Substitutions in a minibinder against the minor capsid protein

Target, minor capsid protein: MIDKRLLTDNVSVTKVQKKNDFGDLTYSEPISVESVRFDREVTVSGVDNSKTKTKAGTLFVYPSISRVDVDDTWLEAVVNDGSRDYIIKSIQPNFLNGKLFSYEIGVI

Starting binder, 67 residues: SYAEGLVEILEEALDAVRAGDLSRRELRVIRRFLDMFAGFVERNPGETRAVELWDEVARRLTELENQ

Modelled complex:
């Protein structure tokens, strides 16, 4: 069966805002982002595990499906999948024939 | 709607595979996209346009991947 190929994940995205008076980051209201695929994995090397962990997952967004605008304000945003928080570290837009097609968003 | 959005992006993917000048990375982007929507297409055979487009993109993509 092909259920795991559906866009069945829903996440919230909380953007980083200005620092408060104490230099601490503040965060926006969470944005609900529906109908995405969130592939989560932790790659841990058998040698010095903590130094080789670079990515916990990839969030796949197709704007014509999820109806969201992804931009650089999503960098360092918190993604929550209902269980865990992740931090957006990269945003890869994919263009086909010069038109935006999808985003691949790397998280830690 | 979800199906309307899918048809729009499938039409874009079809244009890309028909042009035929795609990098290996671009082929992987389209393959991943097809995989993500394969379940929707299988569960919604009444979405005739989406099913037809998905099948044609998959067929053309396979030809390109085999070059």
């Amino acid at each position: 069966m092909i259920d795991k190929r559906l866009l069945t994940d829903n996440v919230s995205v909380t953007k980083v805002q200005k620092k408060n008076d104490f230099g601490d980051l503040t965060y926006s209201e969470p944005i609900s982002v529906e109908s995405v695929r969130f592939d989560r994995e932790v790659t841990v090397s058998g040698v010095d595990n903590s130094k080789t962990k670079t990515k916990a997952g990839t969030l796949f967004v197709y704007p014509s499906i999820s109806r969201v605008d992804v931009d650089d304000t999503w960098l360092e945003a918190v993604v929550n999948d209902g269980s865990r928080d992740y931090i957006i570290k990269s945003i890869q837009p994919n263009f086909l024939n010069g038109k935006l097609f999808s985003y691949e968003i790397g998280v830690i | 709607s979800y199906a309307e959005g899918l048809v729009e992006i499938l039409e874009e993917a079809l244009d890309a595979v028909r042009a035929g000048d795609l990098s290996r990375r671009e082929l992987r982007v389209i393959r991943r996209f097809l995989d993500m929507f394969a379940g929707f297409v299988e569960r919604n055979p009444g979405e005739t346009r989406a099913v037809e487009l998905w099948d044609e993109v998959a067929r053309r993509l396979t030809e390109l991947e085999n070059q």

The site is mostly a surface of strands, where target F60, L96 and F101 lie among the polar R37, N94, K99 and E104. Target Y62 sits in a loop, S64 and I65 in a helix, and D3 through L7 in a loop near the N terminus. The binder meets this surface with helices 1 and 2.

All structures and outcomes here are computed, so each change in binding is a prediction rather than a measurement. Each candidate is made from the running best and compared with it. Residues below belong to the binder unless marked as the target's.

1. What does E12I do in helix 1? Result: predicted binding is much stronger, and this becomes the running best. E12 forms a salt bridge with target K99, whereas I12 lies against target K99 and F101, and D15 takes over the salt bridge. The likely benefit is added nonpolar contact while the lysine keeps a charged partner.

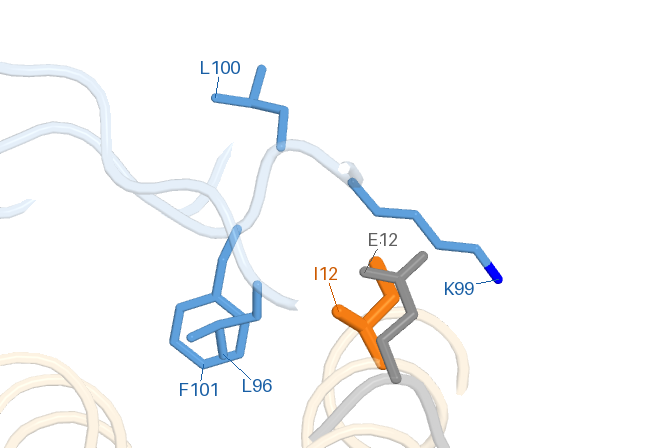
E12I beside target L96, K99, L100 and F101, with the old side chain gray, the new one orange and target residues blue. Each close-up shows one of several predicted models, with close polar atoms joined by dashes; only those that persist from model to model count as bonds in the text.

2. How does E26Q in helix 2 fare? Result: the prediction is about level, and the substitution is not kept. Glutamine still touches target L96 and adds a hydrogen bond to the backbone of target F95, while R25 pairs with target E104. These additions bring no clear advantage.

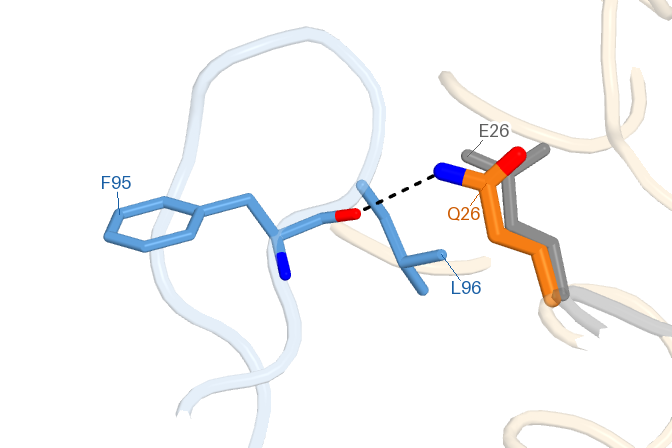
E26Q with target F95 and L96.

3. What follows from G5I in helix 1? Result: the modelled interface deteriorates sharply. The backbone hydrogen bond from G5 to target S64 gives way to contact with target I65. The binder shifts, and A13 leaves target F101. A branched side chain probably cannot fit where the helix approaches so closely.

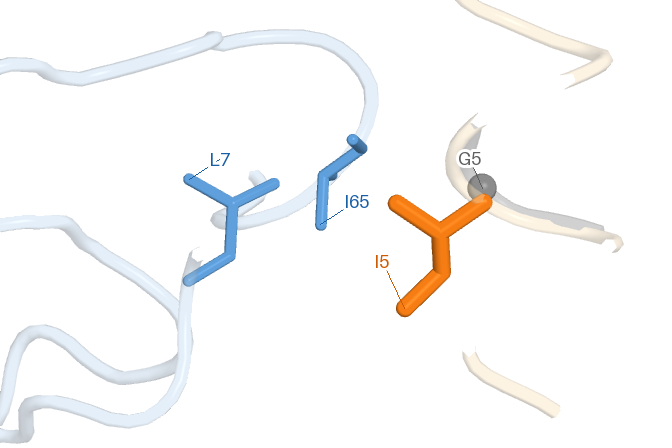
G5I with target L7 and I65, the old binder laid onto the new pose.

4. What happens with I12E and, in helix 2, R43E? Result: the candidate comes out behind in the prediction. E43 trades contact with target L7 for a salt bridge to target K4. E12 only grazes target F101, and neither it nor D15 pairs with target K99. Undoing the first substitution plausibly explains the loss, though R43E is not tested alone.

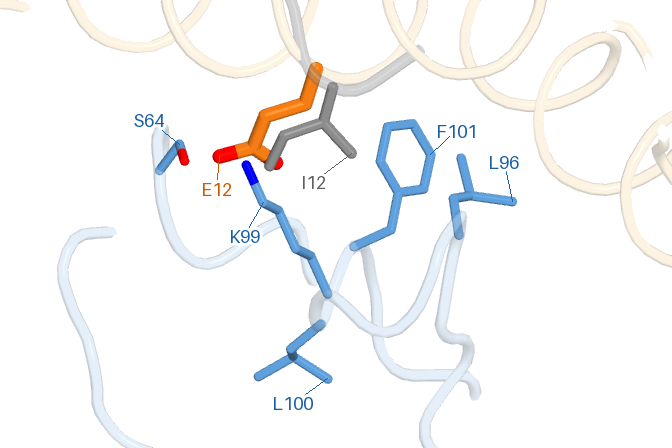
I12E with target S64, L96, K99, L100 and F101.

5. What about E26W with F33V, both in helix 2? Result: this candidate is far less likely to bind, by the model. No reliable placement emerges, so its contacts cannot be read. In the running best, E26 touches target L96 and F33 rests against target Y62 and F101. Removing that ring may hollow out the interface, but either substitution could contribute.

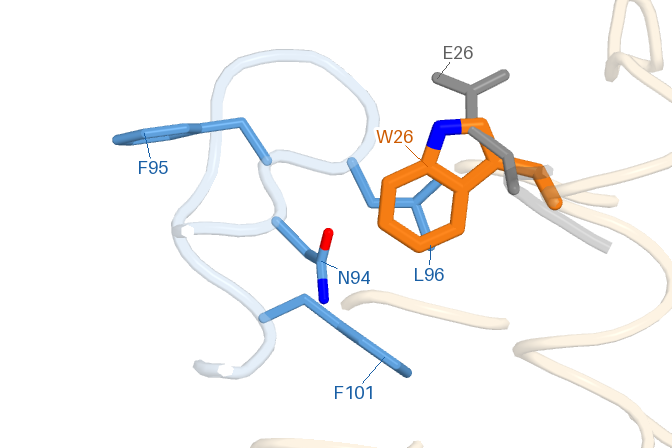
E26W with target N94, F95, L96 and F101.

6. How do D15E and A19S affect helix 1? Result: predicted binding is essentially unchanged, and neither is kept. The longer acid preserves the salt bridge with target K99, and serine, like alanine, hardly reaches target N97.

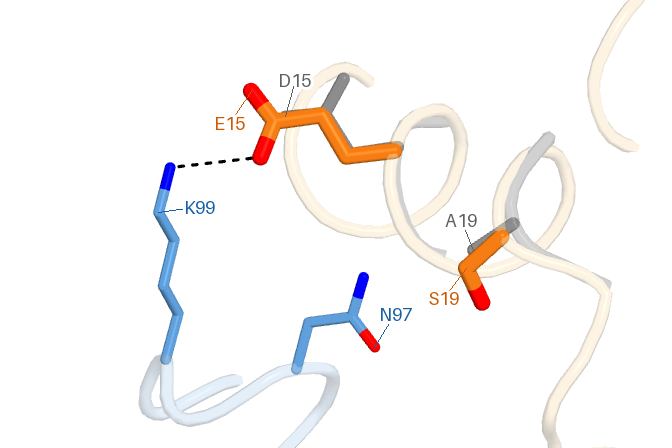
D15E and A19S with target N97 and K99.

7. What comes of M36Y with F37H in helix 2? Result: the modelled interface is about as good, and the running best stands. Y36 keeps contact with target R37, exchanges target V36 and Y62 for F60, and hydrogen-bonds to target D39. H37 meets target Y62 and I65 as phenylalanine does, so the gains and losses may balance.

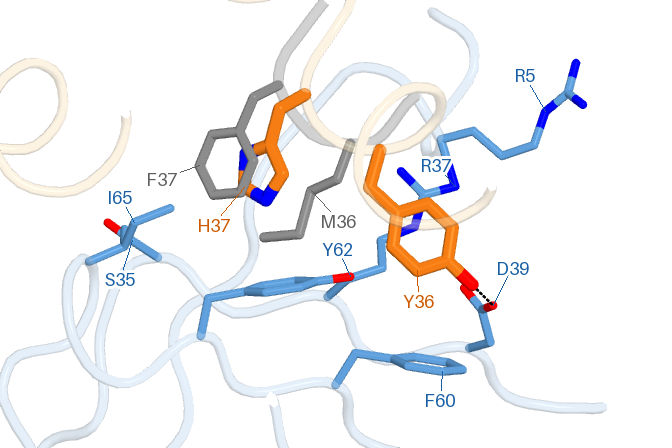
M36Y and F37H with target R5, S35, R37, D39, F60, Y62 and I65.

8. How does E26W fare alongside R43M? Result: the candidate is a poorer predicted binder. Tryptophan extends from target L96 across target N94, F95 and F101, but A13 and V29 lose contacts in that patch, perhaps through crowding. M43 gives up target L7 and finds no lasting partner. Neither substitution is isolated, although the milder loss here suggests that F33V matters in candidate 5.

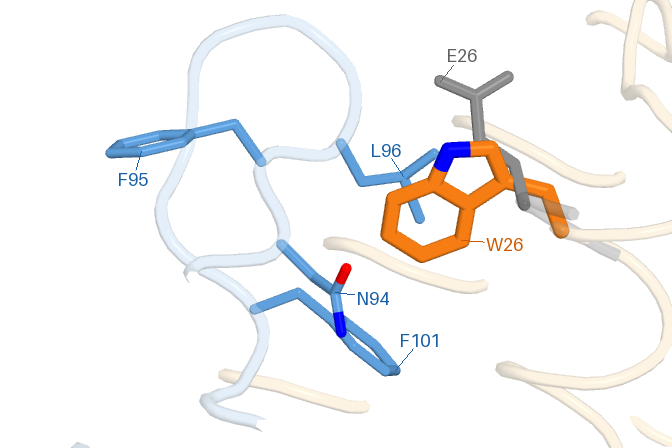
E26W with target N94, F95, L96 and F101.

9. What do I9W in helix 1 and M36Y do together? Result: predicted binding is weaker. I9 touches target I65 and F101, whereas W9 spreads over target Y62, P63, S64, K99 and F101 and hydrogen-bonds to the F101 backbone. Y36 retains target R37 and Y62. However, D15 loses target K99 and A16 loses target L96. Since candidate 7 tolerates M36Y, tryptophan's bulk is the likelier cause.

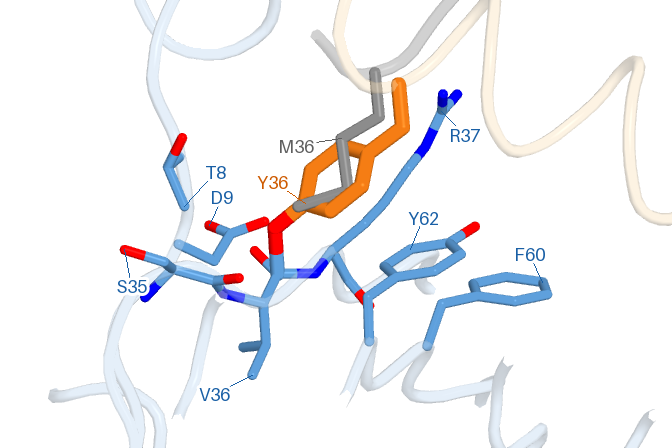
M36Y with target residues including V36, R37, F60 and Y62.

10. What is the effect of G5T with A13F in helix 1? Result: the candidate falls far behind in the prediction. The model cannot settle on a bound arrangement. Both substitutions enlarge small residues that meet the target directly, G5 at target S64 and A13 at target F101, so crowding at either is plausible.

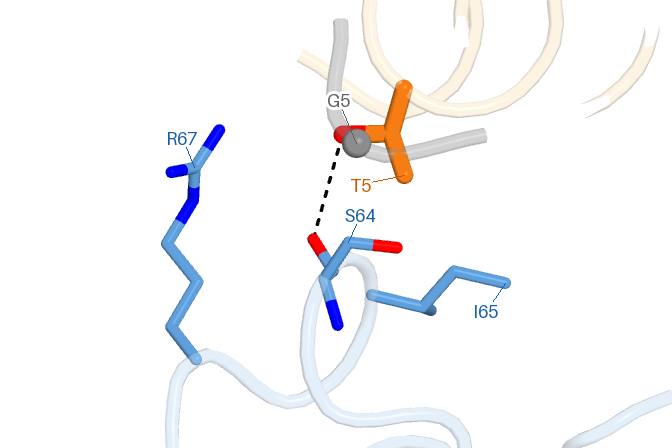
G5T with target S64, I65 and R67.

11. How does V29H in helix 2 compare? Result: it is about equally likely to bind, by the model, and is not kept. Histidine retains valine's contacts with target N94 and F101 and adds a hydrogen bond to the former. I12 and A13 lose target F101, and R32 loses its salt bridge to target E104, which may cancel the gain.

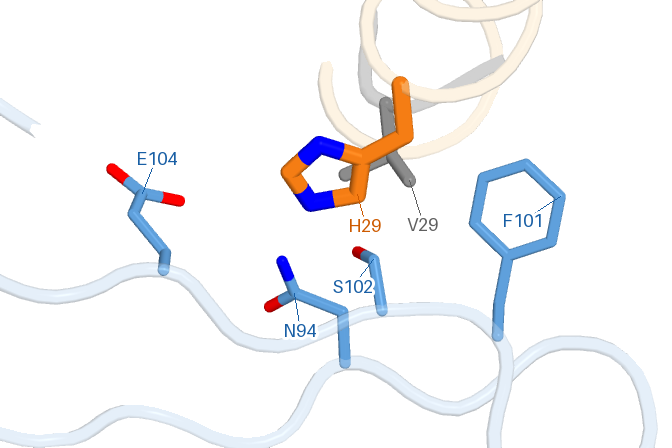
V29H with target N94, F101, S102 and E104.

12. What does A16M do in helix 1? Result: the modelled interface deteriorates. Alanine touches target L96, and methionine also reaches target N97, but the bridge from D15 to target K99 disappears. The longer side chain may disturb the fit of its neighbor.

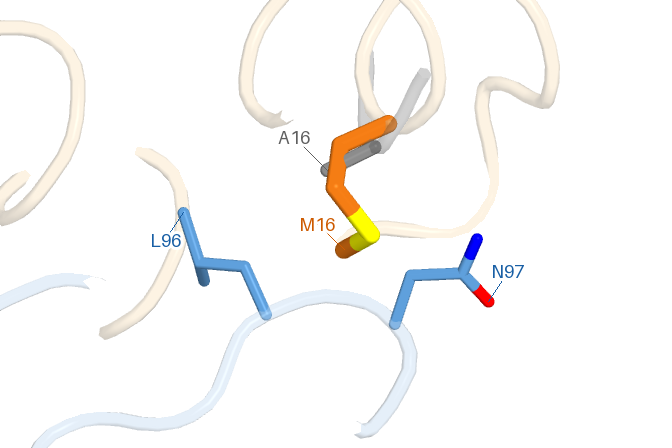
A16M with target L96 and N97.

13. What happens with F37T? Result: predicted binding is stronger, making this the running best. Threonine gives up the ring's contacts with target Y62 and I65 and makes no consistent ones itself. Meanwhile F33 reaches target I65, and M36 moves from target V36 to target L7 and F60. The smaller residue may let these neighbors settle better.

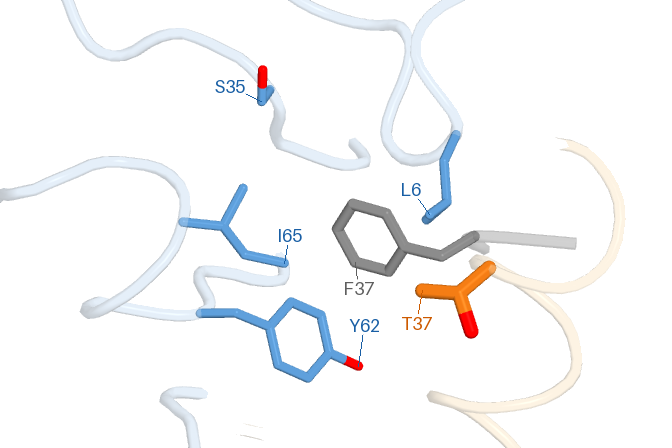
F37T with target L6, S35, Y62 and I65.

14. How does I9A combine with E26Q? Result: the modelled interface improves, and both are carried forward. Where I9 rests on target F101, A9 only brushes target S64 and F101. Q26 keeps target L96 and again bonds to the target F95 backbone. E26Q alone makes little difference in candidate 2, which points toward reduced bulk at position 9, though the background differs.

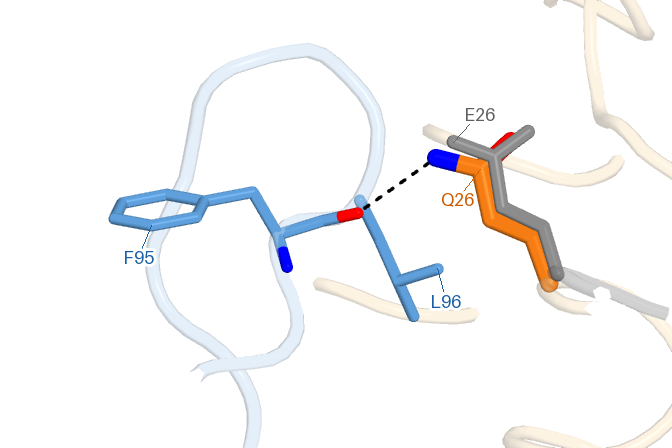
E26Q with target F95 and L96.

15. What about Q26M with the loop substitution L22V? Result: the prediction hardly moves, and neither is kept. M26 touches target N94 and L96 but cannot make glutamine's hydrogen bond, possibly an even trade. V22 loses what is only a faint contact with target L96.

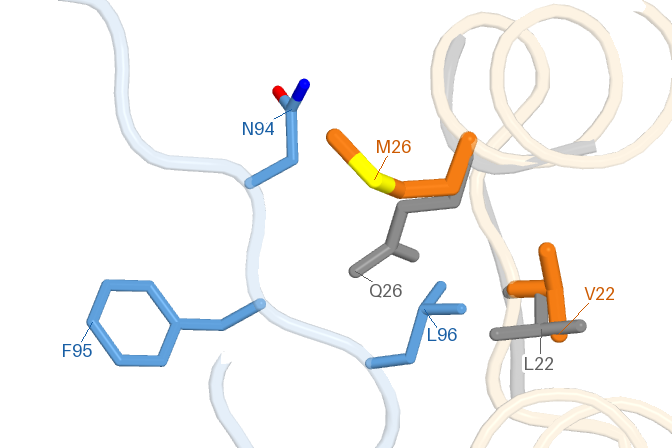
Q26M and L22V with target N94, F95 and L96.

16. What does Y2D do at the start of helix 1? Result: the candidate is a comparable predicted binder, so Y2 stays. Tyrosine's contacts with target L7, S35 and I65 are replaced by contact with target L6 and a hydrogen bond to its backbone. This position appears to accept quite different chemistry.

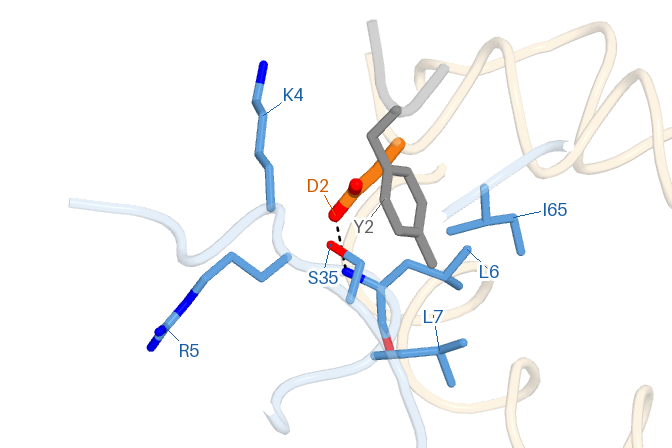
Y2D with target K4, R5, L6, L7, S35 and I65.

17. How do E4W and L6Y in helix 1 fare? Result: the candidate comes out ahead in the prediction and becomes the running best. Y6 settles against target I65, which leucine scarcely reaches, while position 4 still only skims target R67. Y2 loses its contacts, but F33 gains target I65, A38 meets target R5, and M36 forms a backbone hydrogen bond with target L6. The contacts point toward L6Y, though neither substitution is tested alone.

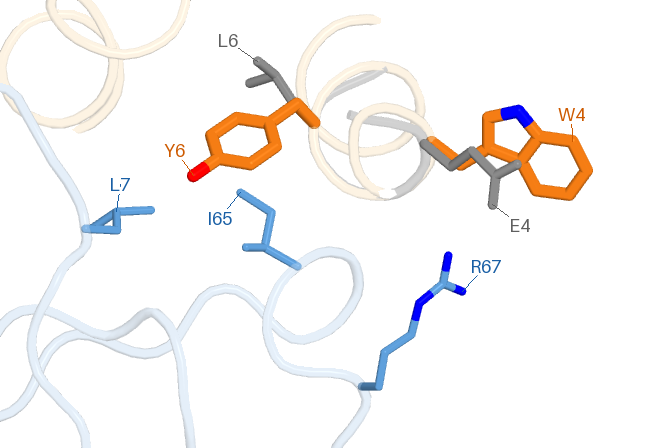
L6Y and E4W with target L7, I65 and R67.

18. What follows from M36R? Result: predicted binding stays about the same, and methionine remains. Arginine keeps the contacts with target L6, L7, R37 and F60, forms a salt bridge with target D39 and hydrogen-bonds to target Y62. Its positive charge also sits close to target R37, which may offset those gains.

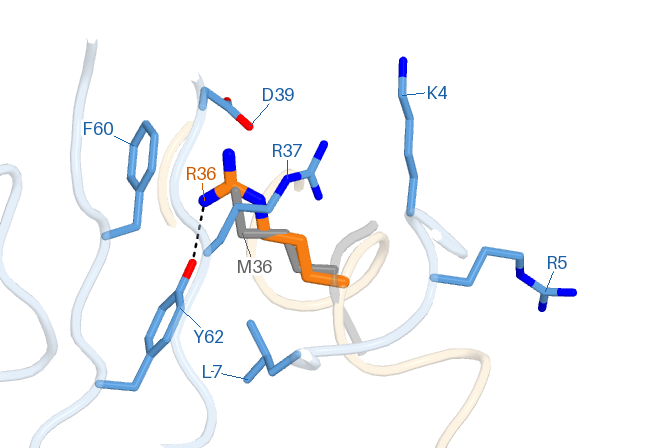
M36R with target K4, R5, L7, R37, D39, F60 and Y62.

The overall best is candidate 17, a far better predicted binder than the start, with a confidently modelled interface. It carries E4W, L6Y, I9A, E12I, E26Q and F37T.

Final sequence: SYAWGYVEALEIALDAVRAGDLSRRQLRVIRRFLDMTAGFVERNPGETRAVELWDEVARRLTELENQ

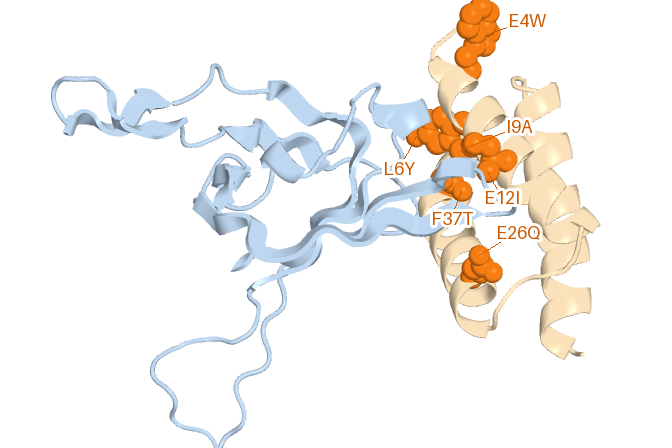
The final complex, with the target pale blue, the binder pale orange and side chains that differ from the start as orange spheres.

The predictions favor nonpolar cover over the target's hydrophobic residues: I12, A13, V29 and F33 on target F101, A16 and I30 on target L96, and F33 and M36 around target Y62. Isoleucine in place of glutamate at position 12 is the clearest single gain. Tyrosine at position 6, beside target I65, is favored as part of a pair.

Around this patch, the best model places an acid at position 15 for target K99, and R25 and R32 for target E104. Q26 bonds to the target F95 backbone, while E42 and R43 pair with target R5 and D3. Extra polar bonds alone, at positions 26, 29 or 36, bring no clear predicted gain.

The predictions also favor small residues: glycine at 5, alanine at 16, threonine at 37 and, on evidence from paired substitutions, alanine at 9 and 13. They argue against added bulk at 5 and 16 and, less certainly, against large rings at 9, 13 or 26 and against removing the ring at 33.